# Working through nanobody changes against a Variovorax Rap1a domain protein

Target, a Rap1a immunity protein domain-containing protein: MPRFHRMFGLLLALAMVSGAAQANTNGNELLAWLGGANQERADALRYIDGVVDGIAVGSQTAGKETVCLPAGVNLGQIADLVAQDIRRTPATRHLDAYVLIYASLVNTWPCKPSN

Starting nanobody: QVQLVESGGSLVQPGGSLRLSCAASGRTSEIFAMGWFRQAPGKEREFVAAIALELGIINYADSAKGRFTLSRDNTKNTVYLQMNSLKPDDTAVYYCAAFTLNRDDPSALFKGYWGQGTQVTVSS

Predicted starting complex, target first:
């Protein structure tokens, strides 16, 4: 437990120095992170992973699944898909990155083809 | 197909307020997000605010934060933009936009629908 505490404190200090408010990340910012250096890309992947988890929690709370990831889909595939969709749709890049990730995933891997 | 009708644009003094409305009709159940963009003379169209309807997540441009509020009615077919503390720099044509998921054309994530715009003028 002490090692996680020290690493946790260091990450908080780095986040404050960066000054970027990740809670309000939009599609432009997400694209910049994904195309950036190692740390920026790692931050983007962590963010996308958190969004995927948040979609799962929200589905359990609402009792309705909307995104159904196939077995074997990994985070790199999701990041590539999301980046492609956001790049192709410039008019909506100002939307919240969570919204854009959700839209990309529900469009690609909807639960049950009710459409 | 989605049709959008804006209203509420007017001439107002600096510091004043306006409320813009956008009513959607047609295939409104397919709308994923709705919002507002604006275009001032000689400038490119810029994002103002939008809501992802099912998710309830609202985004604001930096220029709108703290002064503008996006809301919707209970039917989910109408969105409003309450604009307070208006400045001459807010003078523009304000366009309502709706975005549907573009499931049958992979060239873009969304298909966009636009209103004809409503003029907002803030005179000093």
């Amino acid at each position: 437990m002490p090692r996680f505490h020290r690493m946790f404190g260091l990450l908080l200090a780095l986040a404050m120095v960066s000054g970027a408010a990740q809670a309000n990340t939009n599609g432009n910012e997400l694209l910049a992170w994904l195309g950036g250096a190692n740390q920026e890309r790692a931050d983007a992947l962590r963010y996308i992973d958190g969004v995927v988890d948040g979609i799962a929690v929200g589905s359990q709370t609402a009792g309705k699944e909307t995104v159904c990831l196939p077995a074997g889909v990994n985070l790199g595939q999701i990041a590539d898909l999301v980046a492609q969709d956001i790049r192709r749709t410039p008019a909506t890049r100002h939307l919240d990155a969570y919204v854009l990730i959700y839209a990309s995933l529900v469009n690609t891997w909807p639960c049950k083809p009710s459409n | 197909q989605v049709q959008l009708v804006e209203s509420g644009g007017s001439l107002v003094q600096p510091g004043g307020s306006l409320r813009l409305s956008c009513a959607a009709s047609g295939r409104t159940s397919e709308i994923f997000a709705m919002g507002w963009f604006r275009q001032a003379p000689g400038k490119e169209r810029e994002f103002v605010a939008a809501i992802a309807l099912e998710l309830g997540i609202i985004n604001y441009a930096d220029s709108a934060k703290g002064r503008f509020t996006l809301s919707r009615d209970n039917t989910k077919n109408t969105v409003y933009l309450q604009m307070n503390s208006l400045k001459p720099d807010d003078t523009a044509v304000y366009y309502c936009a709706a975005f549907t998921l573009n499931r049958d054309d992979p060239s873009a994530l969304f298909k966009g629908y636009w209103g004809q715009g409503t003029q907002v003028t803030v005179s000093s």

The target site combined a loop running from Thr89 to Asp96 with helical residues on either side, including Asp85, Arg88, Tyr98, Val99, Tyr102 and Ala103. Every structure and binding effect here was computed, not measured. Numbering is sequential along each chain, and each variant was built from and compared with the best design so far.

## Variant 1

Changing phenylalanine 99 to tryptophan and serine 107 to asparagine gave a large predicted decrease in binding. These CDR3 residues had respectively touched target Thr92 and grazed target Arg88. Extra bulk may have hurt, but no reliable complex emerged to show it.

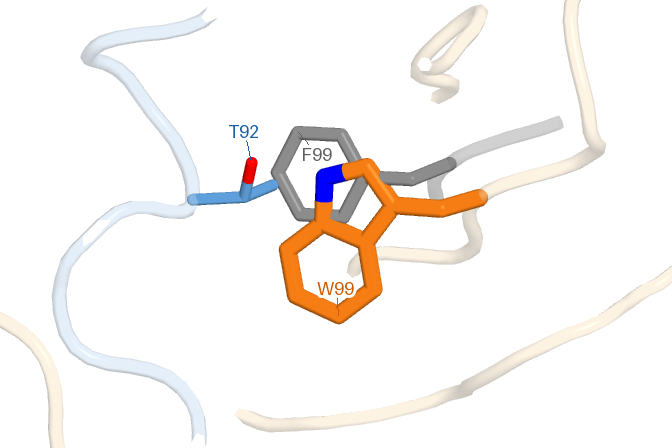
Phenylalanine 99 to tryptophan near target Thr92, with the old side chain gray, the new one orange and target residues blue. In every panel, a dashed line is a polar contact in that particular model; the text counts only contacts that most of the models share.

## Variant 2

With isoleucine 57 to tyrosine and leucine 109 to lysine, the nanobody was a much weaker predicted binder. Ile57 (CDR2) had met target Asp96, Tyr98 and Val99, and Leu109 (CDR3) target Asp85 and Ala103. Burying lysine's charge could be costly, though the new placement was uncertain.

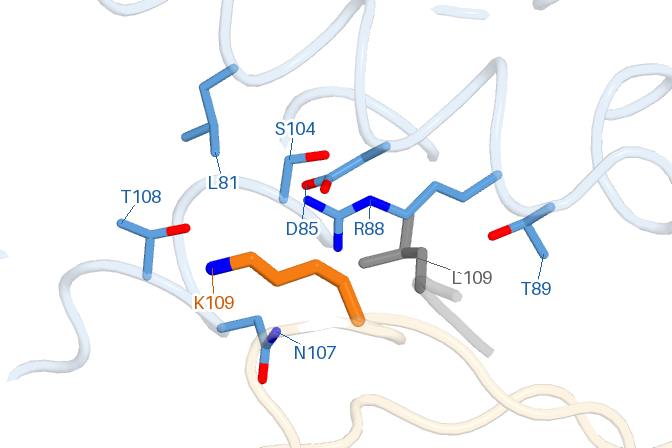
Leucine 109 to lysine, with target residues including Asp85, Thr89 and Ser104.

## Variant 3

Isoleucine 57 to valine plus leucine 101 to asparagine was expected to weaken binding greatly. Leu101 (CDR3) had rested against target Ala103 and Asn107. Both changes removed hydrophobic surface, but without a dependable model neither could be singled out.

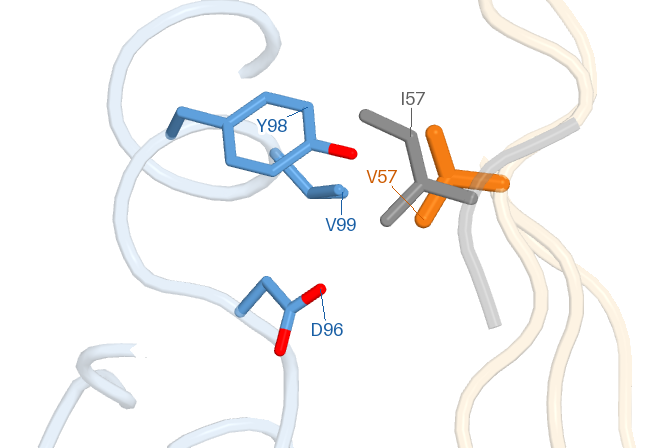
Isoleucine 57 to valine beside target Asp96, Tyr98 and Val99.

## Variant 4

For phenylalanine 99 to glycine, the prediction was a steep drop in binding. The pose became uncertain, suggesting that the ring mattered for covering target Thr92 or supporting CDR3.

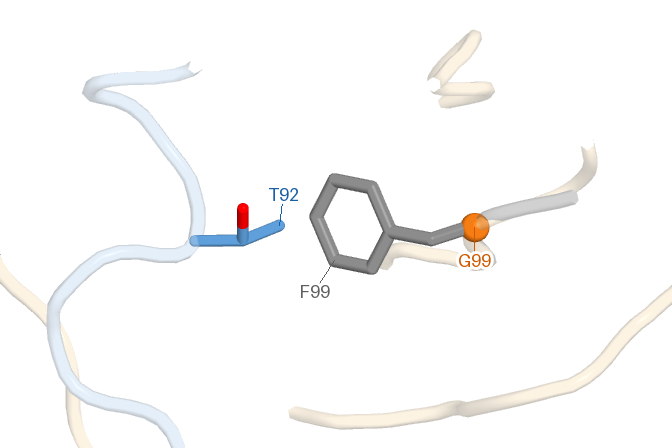
Phenylalanine 99 to glycine near target Thr92, overlaid on the earlier pose.

## Variant 5

The variant with asparagine 59 to histidine and leucine 101 to phenylalanine was a far weaker modelled binder. Asn59 (CDR2) had touched target Leu95 and hydrogen-bonded to the target Asp96 backbone. Either new ring might have fitted poorly, but no trustworthy complex was found.

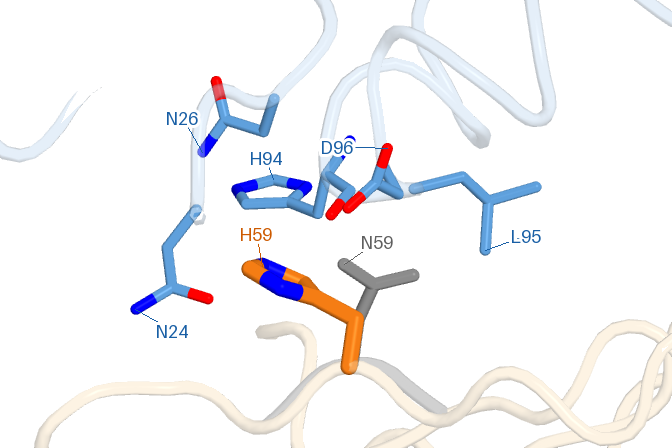
Asparagine 59 to histidine near target His94, Leu95 and Asp96, overlaid on the earlier pose.

## Variant 6

Isoleucine 57 to phenylalanine alone was expected to make binding much weaker. Its placement was unresolved, but together with the earlier tyrosine it suggested little room for a ring beside target Asp96, Tyr98 and Val99.

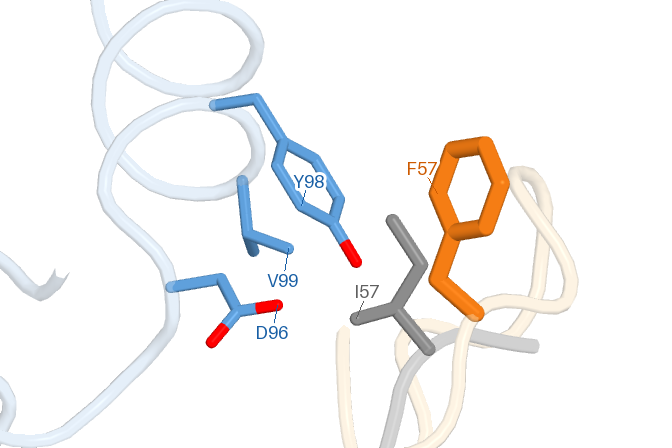
Isoleucine 57 to phenylalanine beside target Asp96, Tyr98 and Val99.

## Variant 7

Serine 107 to leucine with phenylalanine 110 to proline produced a large computed loss of binding. Phe110 (CDR3) had nestled among target Thr89, Thr92, Leu100 and Ala103. Proline removes that ring and constrains the backbone, a plausible cause, though the changes were not separated and the pose was unreliable.

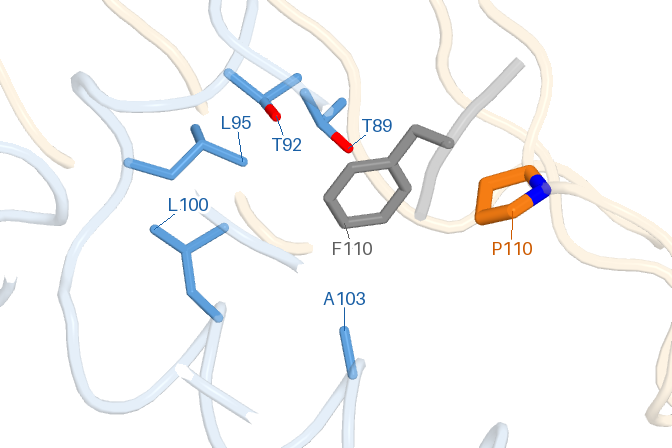
Phenylalanine 110 to proline near target Thr89, Thr92 and Leu100, overlaid on the earlier pose.

## Variant 8

Leucine 55 to isoleucine and leucine 101 to methionine made a much poorer predicted binder, with no convincing pose. Leu55 (CDR2) had lain against target Tyr98, Val99 and Tyr102. Both replacements were hydrophobic, so shape probably mattered at one position or both.

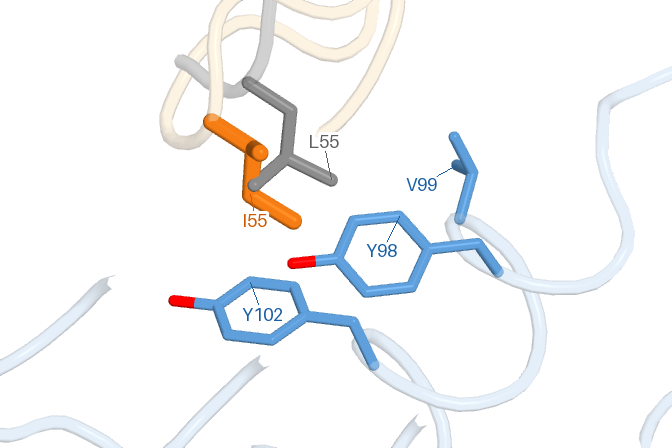
Leucine 55 to isoleucine beside target Tyr98, Val99 and Tyr102.

## Variant 9

Alanine 52 to arginine plus leucine 109 to phenylalanine was expected to weaken binding severely. Ala52 (CDR2) had touched target Val99, an unlikely partner for a long, charged side chain. The ring at 109 may also have crowded the interface, but the model was too uncertain to tell.

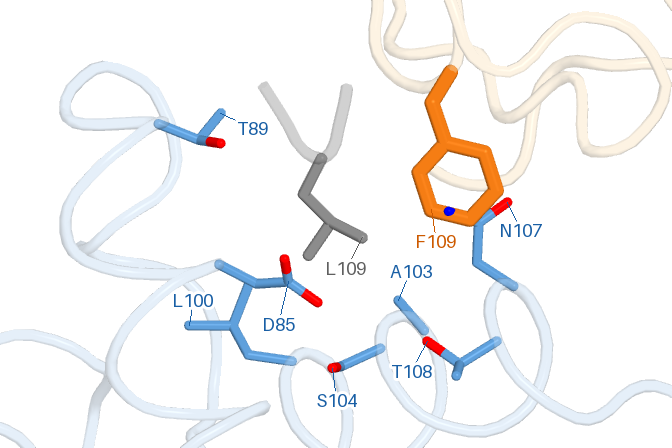
Leucine 109 to phenylalanine near target Asp85, Ala103 and Ser104, overlaid on the earlier pose.

## Variant 10

For leucine 55 to phenylalanine with phenylalanine 99 to tyrosine, predicted binding fell sharply. Phe55 retained target Tyr98 and Tyr102, but both it and the nanobody's Ile57 lost target Val99. Tyr99 still met target Thr92, so these contacts only partly explained the drop.

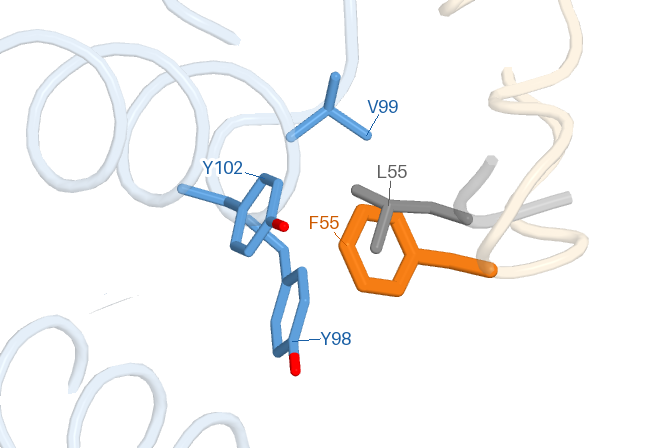
Leucine 55 to phenylalanine beside target Tyr98, Val99 and Tyr102.

## Variant 11

The asparagine 59 to aspartate variant was a weaker predicted binder. It kept the hydrogen bond to the target Asp96 backbone but put a negative charge near that residue's acidic side chain. Repulsion was the likely cost.

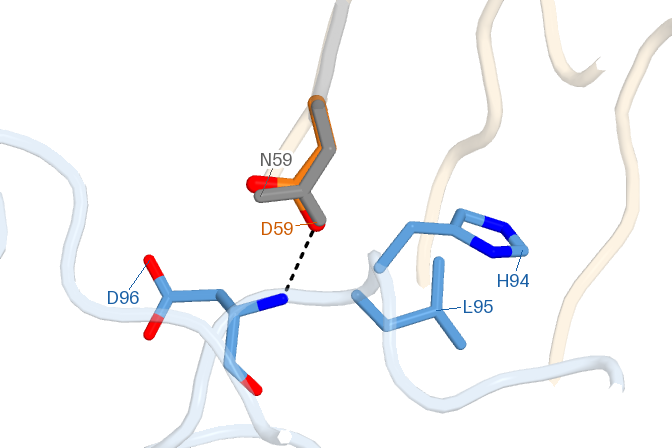
Asparagine 59 to aspartate near target His94, Leu95 and Asp96.

## Variant 12

Leucine 55 to phenylalanine alone was expected to strengthen binding, and it was carried forward. The ring touched target Val99 and Tyr102, perhaps covering them better than leucine had, though it missed Tyr98. The nanobody's Phe37 also reached target Ala91, and its Asn59 shifted its packing from target Asp96 to His94. This implicated the tyrosine at 99 in variant 10.

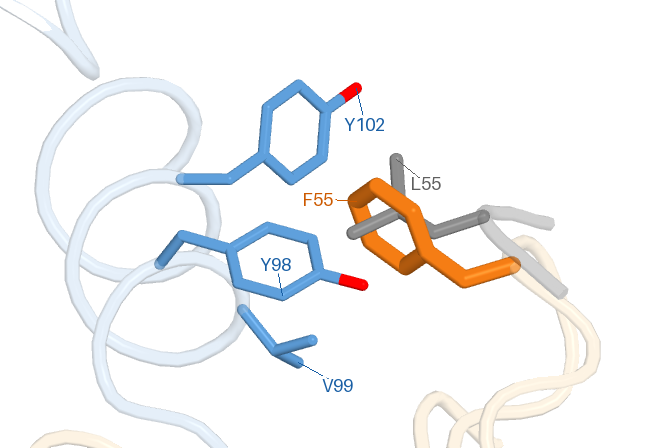
Leucine 55 to phenylalanine beside target Tyr98, Val99 and Tyr102.

## Variant 13

Leucine 109 to serine with phenylalanine 110 to isoleucine gave a large predicted decrease in binding and no dependable pose. Both changes shrank side chains that had covered the target from Asp85 and Thr92 across to Ala103 and Asn107, probably leaving that patch underfilled.

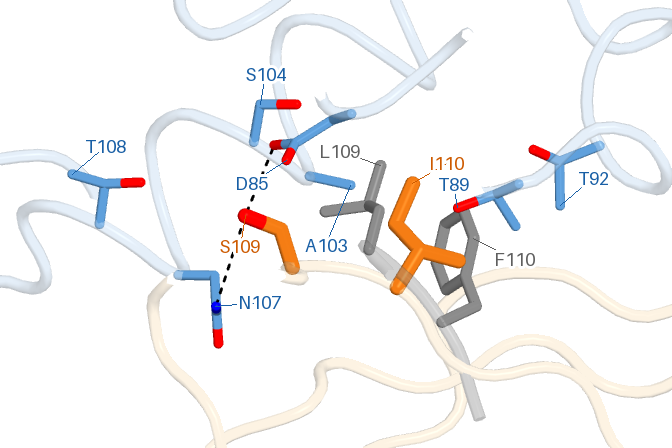
Leucine 109 to serine and phenylalanine 110 to isoleucine, with target residues including Asp85, Thr92 and Ala103.

## Variant 14

The phenylalanine 55 to tyrosine variant was a far weaker modelled binder. Only a hydroxyl had been added to the ring facing target Val99 and Tyr102. It may have lacked room or a hydrogen-bonding partner, but the uncertain pose left this open.

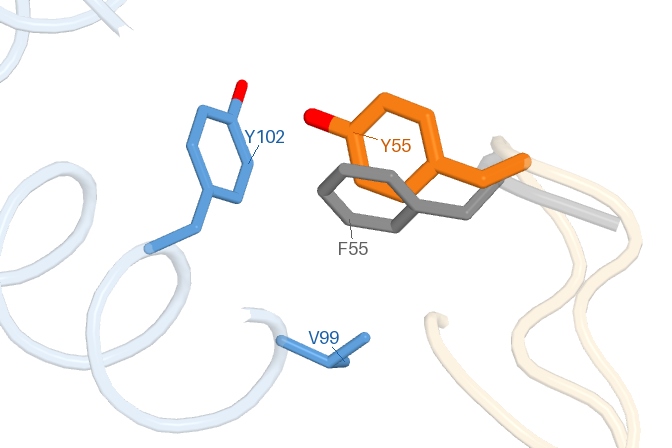
Phenylalanine 55 to tyrosine near target Val99 and Tyr102, overlaid on the earlier pose.

## Variant 15

Alanine 33 to isoleucine plus isoleucine 57 to serine was expected to strengthen binding, and both were kept. In CDR1, alanine had only brushed target Leu95, whereas isoleucine pressed against it and Thr92. Ser57 exchanged contact with target Tyr98 and Val99 for a hydrogen bond to target Asp96, while the nanobody's Phe55 regained Tyr98. Either change could have supplied the gain.

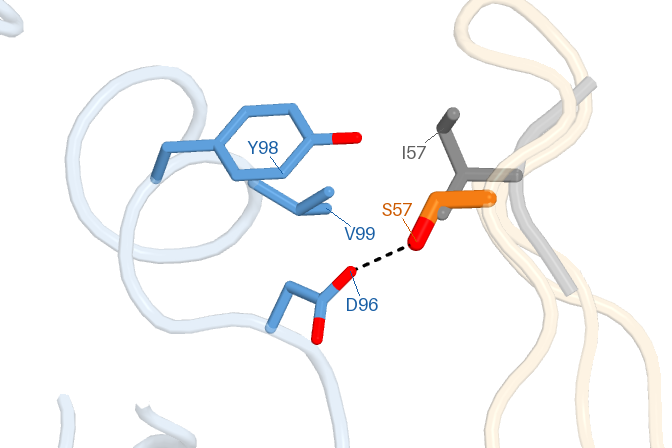
Isoleucine 57 to serine beside target Asp96, Tyr98 and Val99.

## Variant 16

For isoleucine 33 to tryptophan with asparagine 59 to glutamine, computed binding dropped greatly. Trp33 still touched target Thr92 and Leu95. The longer Gln59 hydrogen-bonded to target Asp96 but lost the bond to its backbone and the contact with target His94. The nanobody's Phe37 and Phe99 both left target Ala91, suggesting that added bulk displaced the loop.

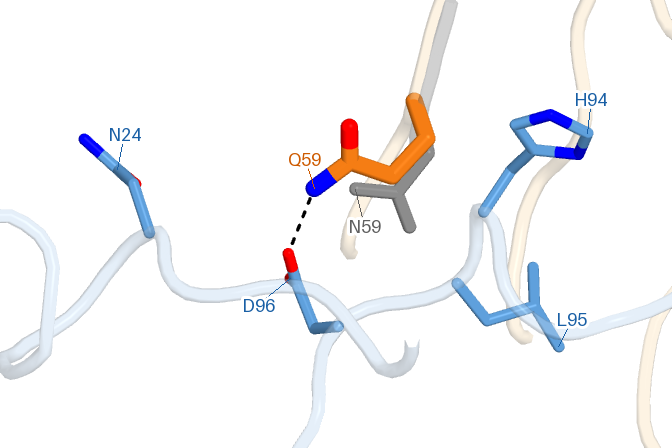
Asparagine 59 to glutamine near target His94, Leu95 and Asp96.

## Variant 17

The variant with phenylalanine 32 to tryptophan and proline 106 to arginine was a stronger predicted binder and became the best design so far. Trp32 (CDR1) kept target Tyr102 and Ala103 and traded Val99 for Val106. Arg106 (CDR3) preserved proline's backbone hydrogen bond to target Arg88, adding a salt bridge to target Asp85 and a hydrogen bond to target Thr108. Broader coverage and charge pairing could both have helped, although the nanobody's Phe110 lost target Leu100.

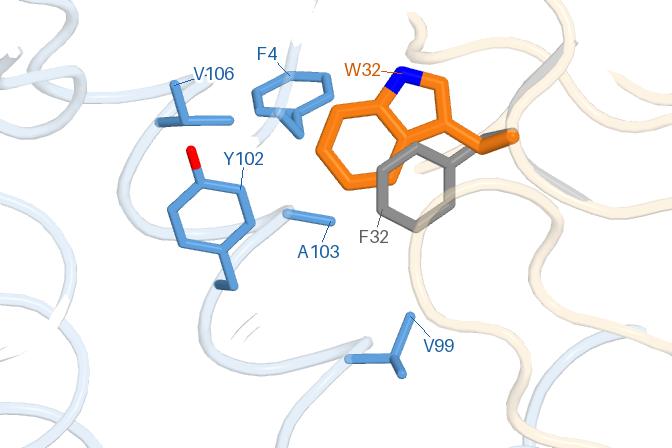
Phenylalanine 32 to tryptophan near target Tyr102, Ala103 and Val106, with the old binder overlaid on the new pose.

## Variant 18

Changing tryptophan 32 to phenylalanine and phenylalanine 55 to leucine was expected to make binding much weaker. The smaller side chains lost target Val106 and Tyr98 respectively, and the nanobody's Ile33 and Ala50 lost contacts with the target loop. Larger rings seemed to suit this helix, though only position 55 had been tested alone.

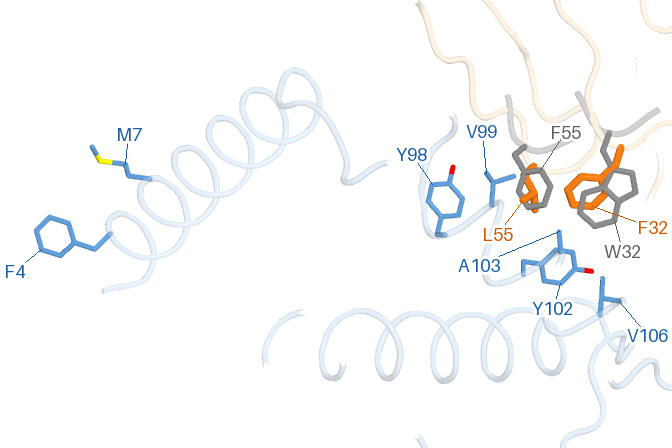
Tryptophan 32 to phenylalanine and phenylalanine 55 to leucine, with target residues including Tyr98, Tyr102 and Val106.

## What this target wants

Variant 17 was the overall best, carrying Trp32, Ile33, Phe55, Ser57 and Arg106. Its modelled interface was confident and its predicted binding far better than at the start.

Final nanobody: QVQLVESGGSLVQPGGSLRLSCAASGRTSEIWIMGWFRQAPGKEREFVAAIALEFGSINYADSAKGRFTLSRDNTKNTVYLQMNSLKPDDTAVYYCAAFTLNRDDRSALFKGYWGQGTQVTVSS

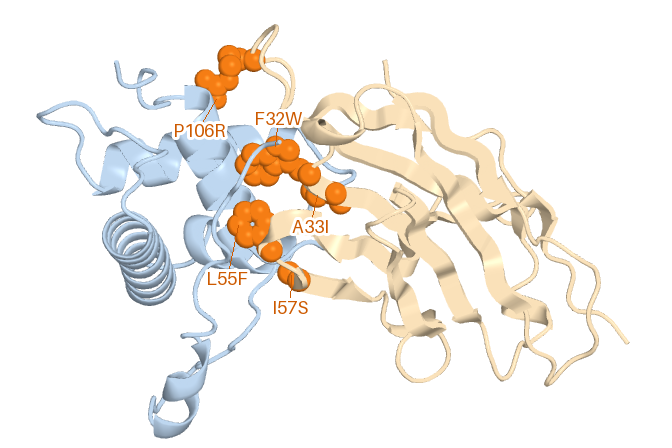
The final complex, with the target pale blue, the binder pale orange and side chains differing from the start as orange spheres.

The predictions favored aromatic cover for the target helix from Tyr98 to Val106, supplied by the nanobody's Phe55 and Trp32. The target loop suited hydrophobic Ile33 and Phe99 near its Thr92, and small, neutral hydrogen-bonding Ser57 and Asn59 at its Asp96. Target Asp85 offered a partner for positively charged Arg106. Of the adopted changes, only Phe55 was tested by itself.

The predictions also favored keeping the nanobody's Ala52, Leu101, Leu109 and Phe110 against target Val99 and the patch around Ala103, although these were only changed in pairs. They argued against negative charge at 59, rings at 57, tyrosine at 55, and replacing Phe99.